A lone tryptophan sits on a β-strand of the target, small ribosomal subunit protein bS6 from a Patescibacteria bacterium, within a site formed by strands and their flanking loops. A nanobody directed at this site was varied, and each design was compared with the best obtained until then, termed the baseline. All structures and outcomes below came from a structural model and are plausible predictions, untested by experiment.

Target sequence: MDTVQRNYELTYILPGSLTDSEVAQLKTQVEQILKKFSAQVLKNEDWGRRPLAYTIVHEGKKQNDGVYTHVVFALEPSKAPALEREVYLSNVVMRHLLVVAEEVEEEVTPEA

Starting nanobody: EVQLVESGGGLVQAGGSLRLSCVASGINIELSLMAWYRQPPGNERDWVATILDWNPRYADSVKGRFTVSRDNAKNTLYLQMNSLEPEDTATYYCWDFVAQIWGQGTLVTVSS

Folding the sequences together gives this model.
């Protein structure tokens, strides 16, 4: 059964004051949201713990650092608004950015 | 106070080039994840490009034609637009991910 899917990129920031173990727990919660919507994760990159360009107040606490994560996944486009709403309402992440990433064609290596 | 001010828009013939600028104040662009969006007339805002550090990402519709870059000394984000097409006609917005602040936009019109 063919389902039309499109690639998406989700970049999100977790509070930088969290321990690495707490960060892993929250990443798991984000992964569960992706799984709930049947998103097929293609790439999951840790972009690191780094200073924020702007202080974020999250759950009553000031955060000057964040842990950035970048996920590429395939998803049926009709599910994207609900997935993004759930990420927002969960309050797991301080910030998220969801963009449509069309298929990335790899360069063809010439045959000798 | 964080402000983003776009400039460099104008009327250009198809096949031409423009460079847009986004001057930031109140935020250190070097620490920022910055993006360009565009809103074609009568349509919703579309993602164009994102840059964190020196690692840009592009929407497929502009890949190979547009280049995002920044000059940290001038606290300025750039969008170099080459091989412009009438479909690139839009108001272009600069956006900061962490502060969630938009610029006021700069209009680009590409005539056939």
């Amino acid at each position: 059964m063919d389902t039309v899917q499109r690639n998406y990129e989700l970049t999100y920031i977790l509070p930088g004051s969290l321990t690495d173990s707490e960060v892993a727990q929250l990443k798991t919660q984000v992964e569960q949201i992706l799984k709930k919507f049947s998103a097929q994760v293609l790439k999951n990159e840790d972009w690191g713990r780094r200073p924020l360009a702007y202080t974020i107040v999250h759950e009553g606490k000031k955060q000057n650092d964040g842990v950035y994560t970048h996920v590429v996944f395939a998803l049926e486009p009709s599910k994207a608004p609900a997935l993004e709403r759930e990420v927002y309402l969960s309050n797991v992440v301080m910030r998220h950015l969801l963009v449509v990433a069309e298929e990335v064609e790899e360069e063809v290596t010439p045959e000798a | 106070e964080v402000q983003l001010v776009e400039s460099g828009g104008g009327l250009v013939q198809a096949g031409g080039s423009l460079r847009l600028s986004c001057v930031a104040s109140g935020i250190n662009i070097e620490l920022s994840l910055m993006a360009w969006y565009r809103q074609p007339p009568g349509n919703e805002r579309d993602w164009v490009a994102t840059i964190l550090d020196w690692n840009p990402r592009y929407a497929d519709s502009v890949k190979g034609r547009f280049t995002v870059s920044r000059d940290n000394a001038k606290n300025t984000l750039y969008l170099q637009m080459n091989s412009l097409e009438p479909e690139d006609t839009a108001t272009y917005y600069c956006w900061d991910f962490v502060a969630q602040i938009w610029g006021q936009g700069t209009l680009v019109t590409v005539s056939s």

Residues are numbered sequentially along each chain, without an antibody numbering scheme. All substitutions were in the binder.

## Design 1

L31→F/L52→P/R57→L was predicted to impair binding severely. Originally, binder L31 in CDR1 lay against target A53, while in CDR2, L52 met target W47 and Y68 and R57 formed a salt bridge with target E9. The variant could not be placed reliably, so the lost charge and proline's backbone constraint remained only possible causes.

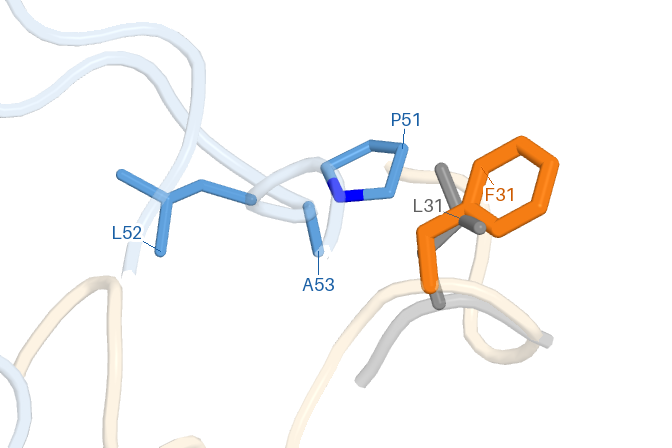
L31→F laid onto the baseline pose near target P51, L52 and A53, with the old side chain gray, the new one orange and target residues blue. These views use one predicted model apiece and draw its polar contacts as dashes; only those that persist from model to model count as bonds in the text.

## Design 2

S32→T/L52→F was predicted to improve binding and became the baseline. In CDR1, T32 rested against target A53, which serine had only grazed. Binder F52 kept the contacts with target W47 and Y68 and reached R50, while binder L33 gained contact with target L97. A phenyl ring plausibly suited these flat aromatic and guanidinium groups, although neither substitution was tested alone.

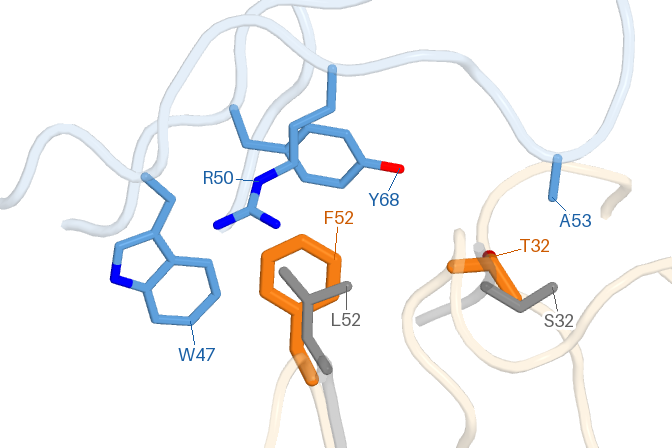
S32→T/L52→F with target W47, R50, A53 and Y68.

## Design 3

With T32→I/L33→P, predicted binding was much weaker. The replaced CDR1 residues had touched target A53 (from T32) and target T11 and L97 (from L33). No dependable pose emerged; proline, which lacks a backbone NH, may have distorted the loop.

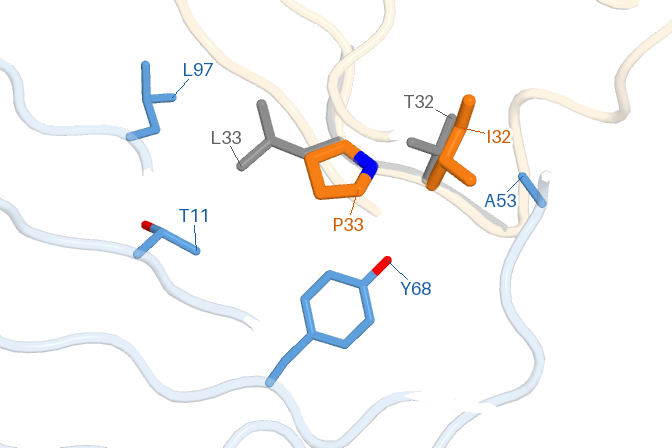
T32→I/L33→P laid onto the baseline pose beside target T11, A53, Y68 and L97.

## Design 4

L33→W/D53→Y/A99→M was predicted to destabilize the complex greatly. Binder D53 in CDR2 had formed a salt bridge with target R50, which neutral tyrosine cannot replace. Bulk was also added where binder L33 met target T11 and L97 and where A99, in CDR3, met target Y54. The new arrangement was too uncertain to separate these effects.

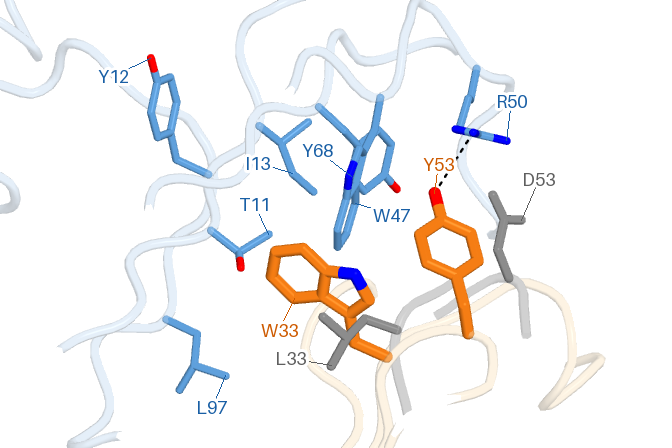
L33→W/D53→Y with target T11, W47, R50 and L97.

## Design 5

The F52→I/F97→Q design was predicted to bind far more weakly. In CDR3, F97 had contacted target T11, I13, Y68, R95, H96 and L97. Glutamine only leaned on target R95 and hydrogen-bonded to the T11 backbone, and binder I52 fell short of target R50. Reduced packing at either position could have been responsible.

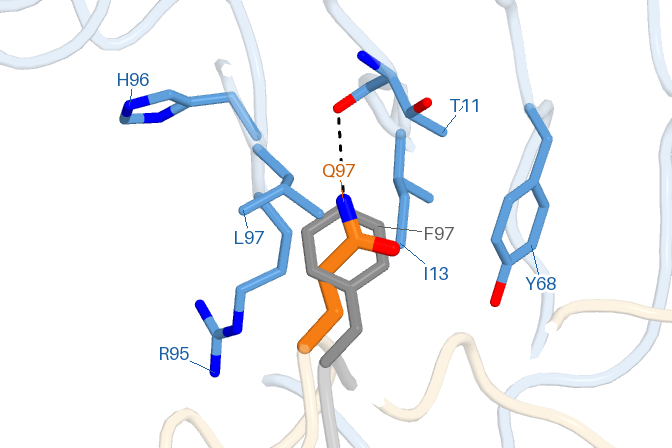
F97→Q among target T11, I13, R95 and H96.

## Design 6

F97→E alone was predicted to impair binding sharply. Glutamate touched target H96 and made a backbone hydrogen bond to target R95, but the ring's broad packing disappeared. Elsewhere, contacts shifted, with binder F52 leaving target R50 and Y68 for H70. The partly nonpolar patch around target I13 probably accommodated a carboxylate poorly.

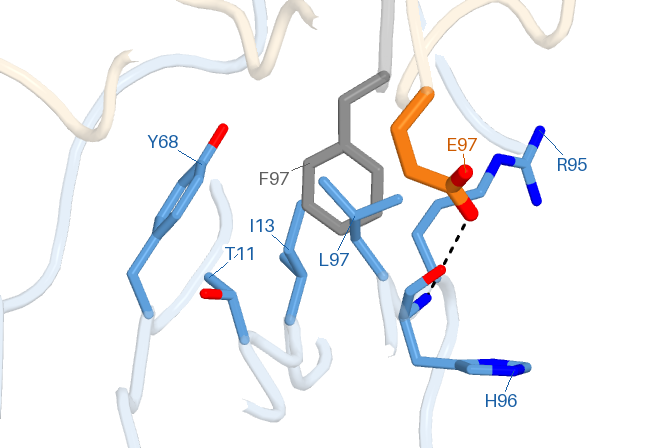
F97→E with target I13, Y68, R95 and H96.

## Design 7

Predicted binding was far weaker after T32→S/P56→Y. Serine loosened the contact with target A53, and binder F97 lost target Y68. In CDR2, P56 had made no persistent contact, and tyrosine merely brushed target E102. These modest changes did not explain so large a decline.

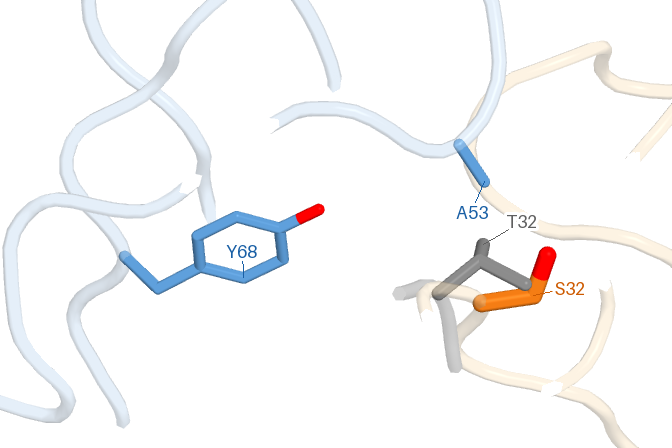
T32→S beside target A53 and Y68.

## Design 8

T32→E/N55→F/V98→W was predicted to destabilize the complex severely. Binder T32 had touched target A53, N55 in CDR2 had no stable partner, and V98 in CDR3 had nestled against target L52, Y54 and I56. Tryptophan might have crowded that target loop, but without a trustworthy pose this remained conjecture.

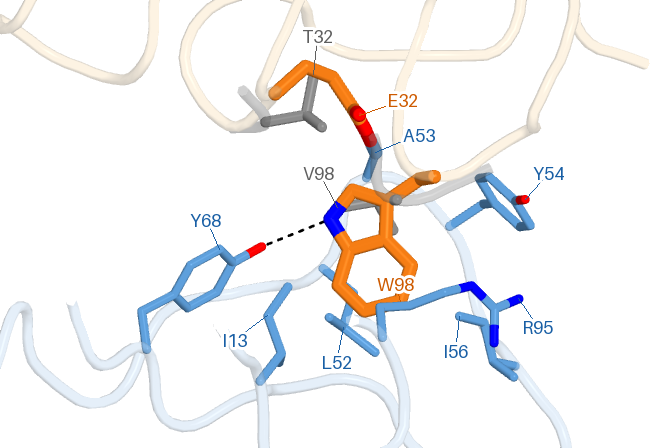
T32→E/V98→W with target L52, A53, Y54 and I56.

## Design 9

With F52→W/Y58→N, the nanobody was predicted to bind more weakly. Tryptophan reached the same target residues as phenylalanine, and N58 in CDR2 hydrogen-bonded to target E102, which tyrosine had scarcely touched. However, binder F97 lost target Y68, suggesting that disturbed packing outweighed the new bonds.

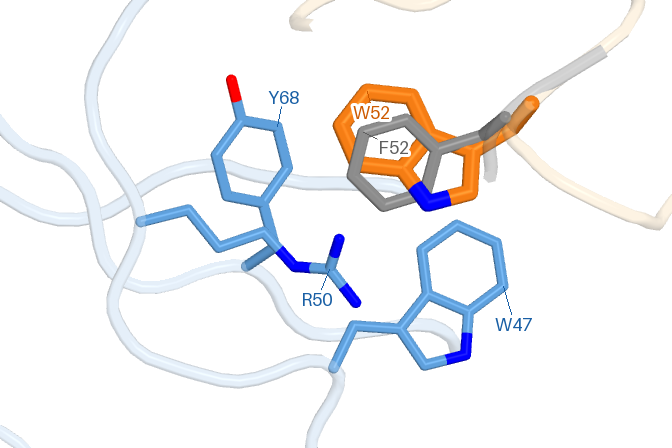
F52→W against target W47, R50 and Y68.

## Design 10

N55→H/P56→I/F97→L was predicted to stabilize the complex, and all three substitutions were carried forward. Binder H55 gained a contact with target W47 that asparagine had lacked, while position 56 still had no lasting partner. Binder L97 covered less of the target than phenylalanine but retained I13 and R95, adding a backbone hydrogen bond to the latter. Leucine presumably preserved enough nonpolar contact, though its own contribution was not isolated.

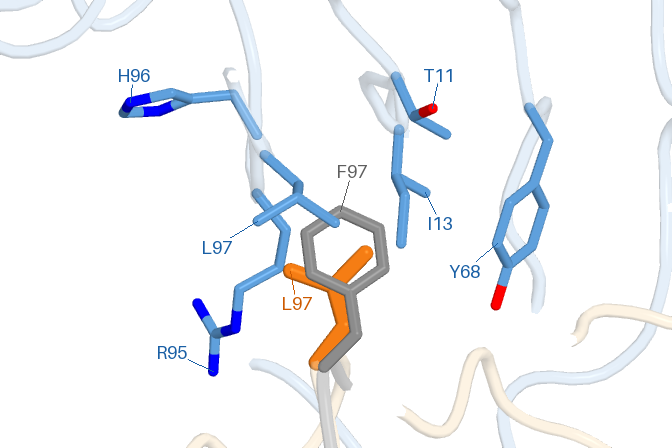
F97→L among target T11, I13, R95 and H96.

## Design 11

T32→I was predicted to impair binding. Threonine had sat against target A53, whereas isoleucine only skimmed target L52 and A53. Neighbouring binder residues L31 and L33 lost their contacts with target A53 and L97, respectively, as though the larger branched side chain had displaced CDR1.

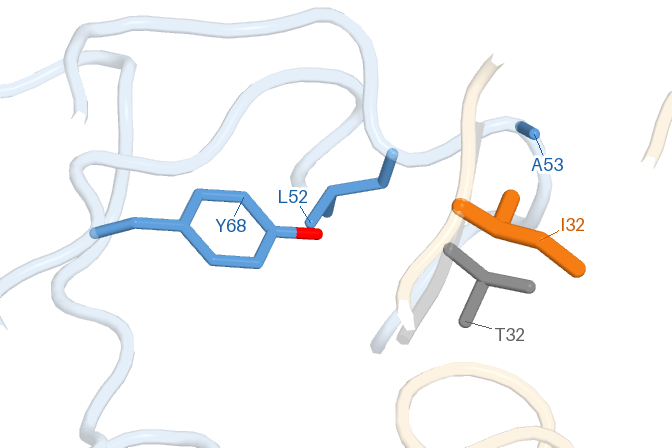
T32→I near target L52, A53 and Y68.

## Design 12

For I27→Y/H55→W/L97→E, predicted binding was weaker. Position 27 in CDR1 still touched target A53, and binder W55 extended beyond target W47 to H70 and E9, hydrogen-bonding to the latter. Binder E97 kept its backbone hydrogen bond but lost leucine's packing against target I13 and R95. As in design 6, this glutamate was a likely liability.

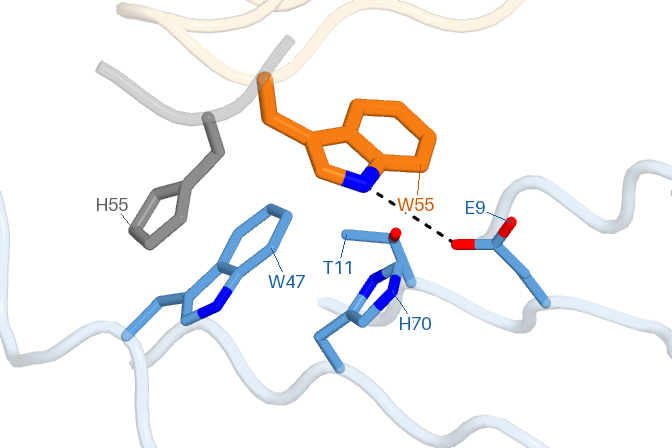
H55→W with target E9, W47 and H70.

## Design 13

The V98→E design was predicted to bind more tightly and became the baseline. Valine had offered nonpolar contact to target L52, Y54 and I56. Glutamate lay along target L52 and A53 and hydrogen-bonded to target Y68 and the backbone of A53 and Y54, while its own backbone remained bonded to target R95. The loop's backbone NH groups and the tyrosine hydroxyl apparently provided well-placed donors for a carboxylate.

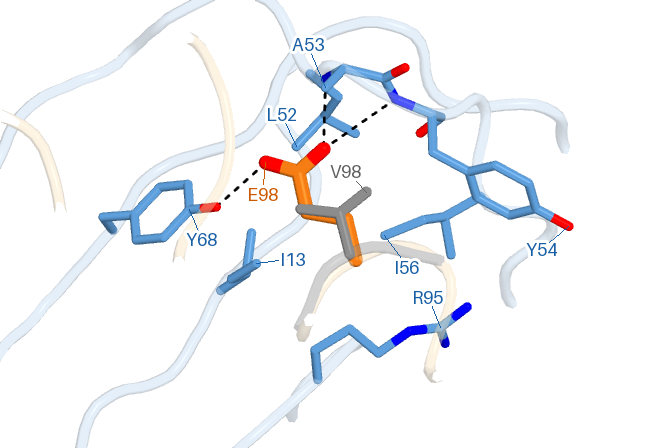
V98→E with target L52, A53, Y54, Y68 and R95.

## Design 14

T32→Q/H55→R/R57→N was predicted to impair binding greatly. The salt bridge to target E9 passed from binder position 57 to R55, leaving N57 with a hydrogen bond. R55 also approached target K43, whose like charge may have offset the attraction. Binder Q32 still touched target A53, but binder L31 and E98 no longer packed against it.

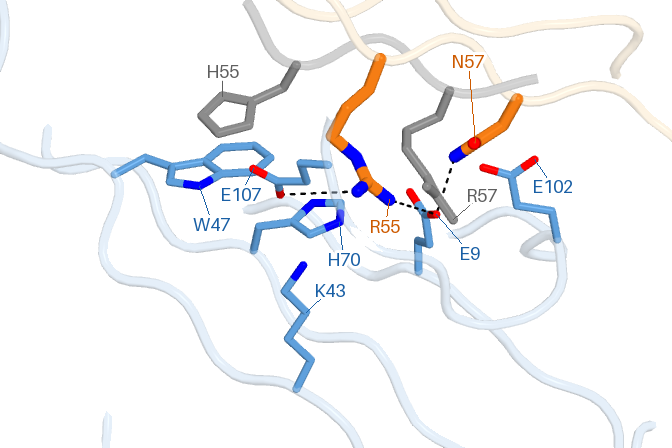
H55→R/R57→N with target E9, K43 and W47.

## Design 15

After L31→K/E98→M, predicted binding was much weaker. Lysine preserved the contact with target A53. Methionine lay against target L52 and Y54 and hydrogen-bonded through its backbone, but could not reproduce the carboxylate's bonds to the target loop and Y68. That loss was a probable cause, although lysine may have contributed.

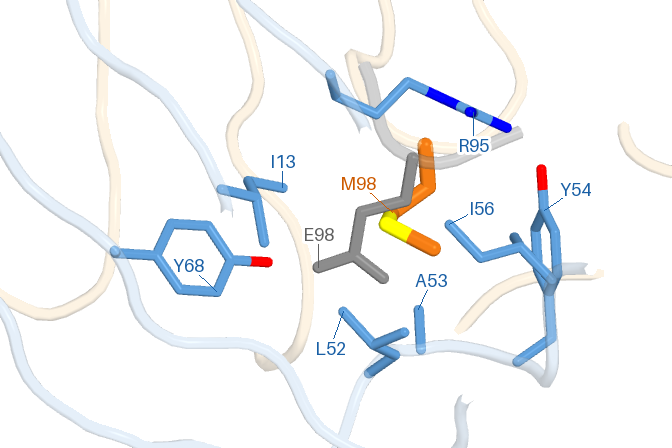
E98→M with target L52, A53, Y54 and Y68.

## Design 16

T32→A left predicted binding essentially unchanged, and threonine was retained. Alanine made only glancing contact with target A53, binder L33 lost target L97, and framework K63 lost its salt bridge with target E102. These contacts therefore seemed dispensable in this setting.

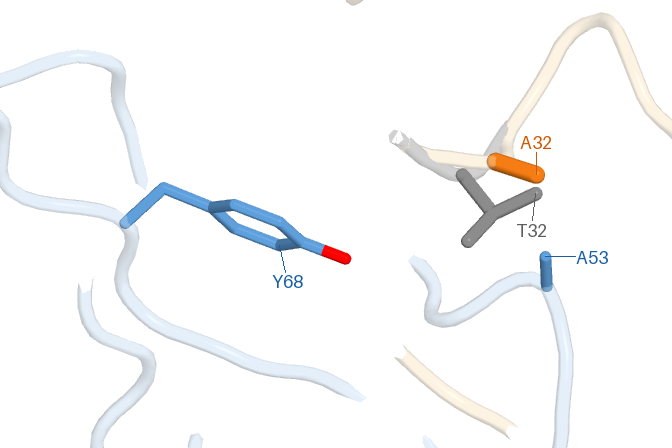
T32→A beside target A53 and Y68.

## Design 17

L33→Q/F52→Y was predicted to destabilize the complex greatly. Glutamine only grazed target T11 and L97, where leucine had packed, and binder K63 lost its salt bridge with target E102. Tyrosine kept phenylalanine's contacts with target W47, R50 and Y68. Added polarity at either packed position may have been costly.

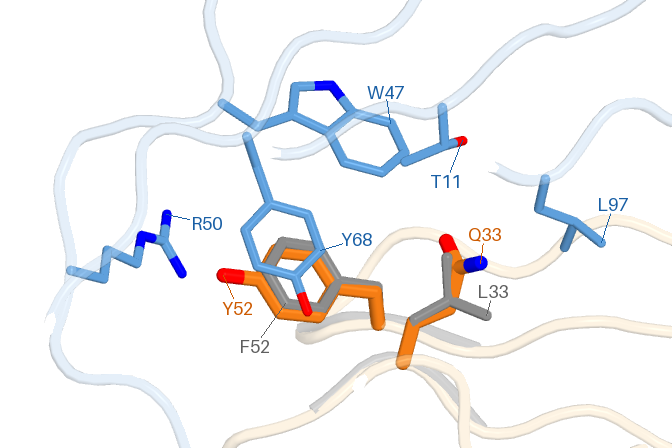
L33→Q/F52→Y with target T11, W47, R50, Y68 and L97.

## Final design and target preferences

Design 13 was the best overall. It carried S32→T/L52→F/N55→H/P56→I/F97→L/V98→E and was predicted to bind far more tightly than the starting nanobody, with a confidently modelled interface.

Final sequence: EVQLVESGGGLVQAGGSLRLSCVASGINIELTLMAWYRQPPGNERDWVATIFDWHIRYADSVKGRFTVSRDNAKNTLYLQMNSLEPEDTATYYCWDLEAQIWGQGTLVTVSS

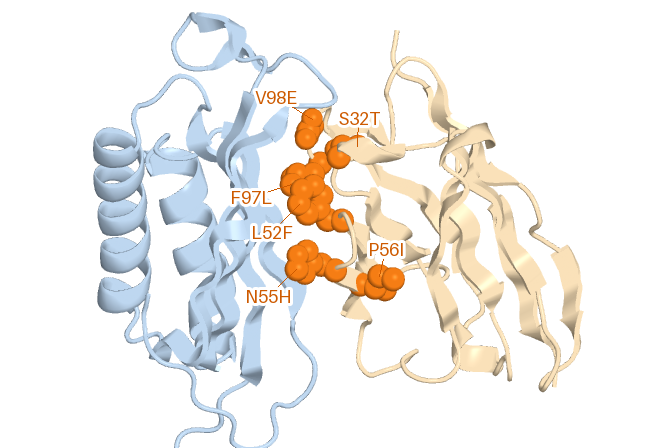
The final complex, with the target pale blue, the binder pale orange and side chains differing from the start as orange spheres.

The predictions favored contrasting chemistry at adjacent CDR3 positions: a hydrophobic residue at 97 against target I13 and R95, and glutamate at 98 to accept hydrogen bonds from target Y68 and the A53–Y54 backbone. Only the glutamate's benefit was established by a single substitution. Combined changes supported binder F52 and H55 around target W47, binder L33 against target T11 and L97, and salt bridges from binder D53 and R57 to target R50 and E9. At binder position 32, threonine and alanine served about equally.

The predictions most directly disfavored glutamate at binder position 97 and isoleucine at 32. Less certainly, because other substitutions accompanied them, they argued against proline at 33 or 52, glutamine at 33 or 97, bulky nonpolar residues at 98, and removal of the charges at 53 and 57.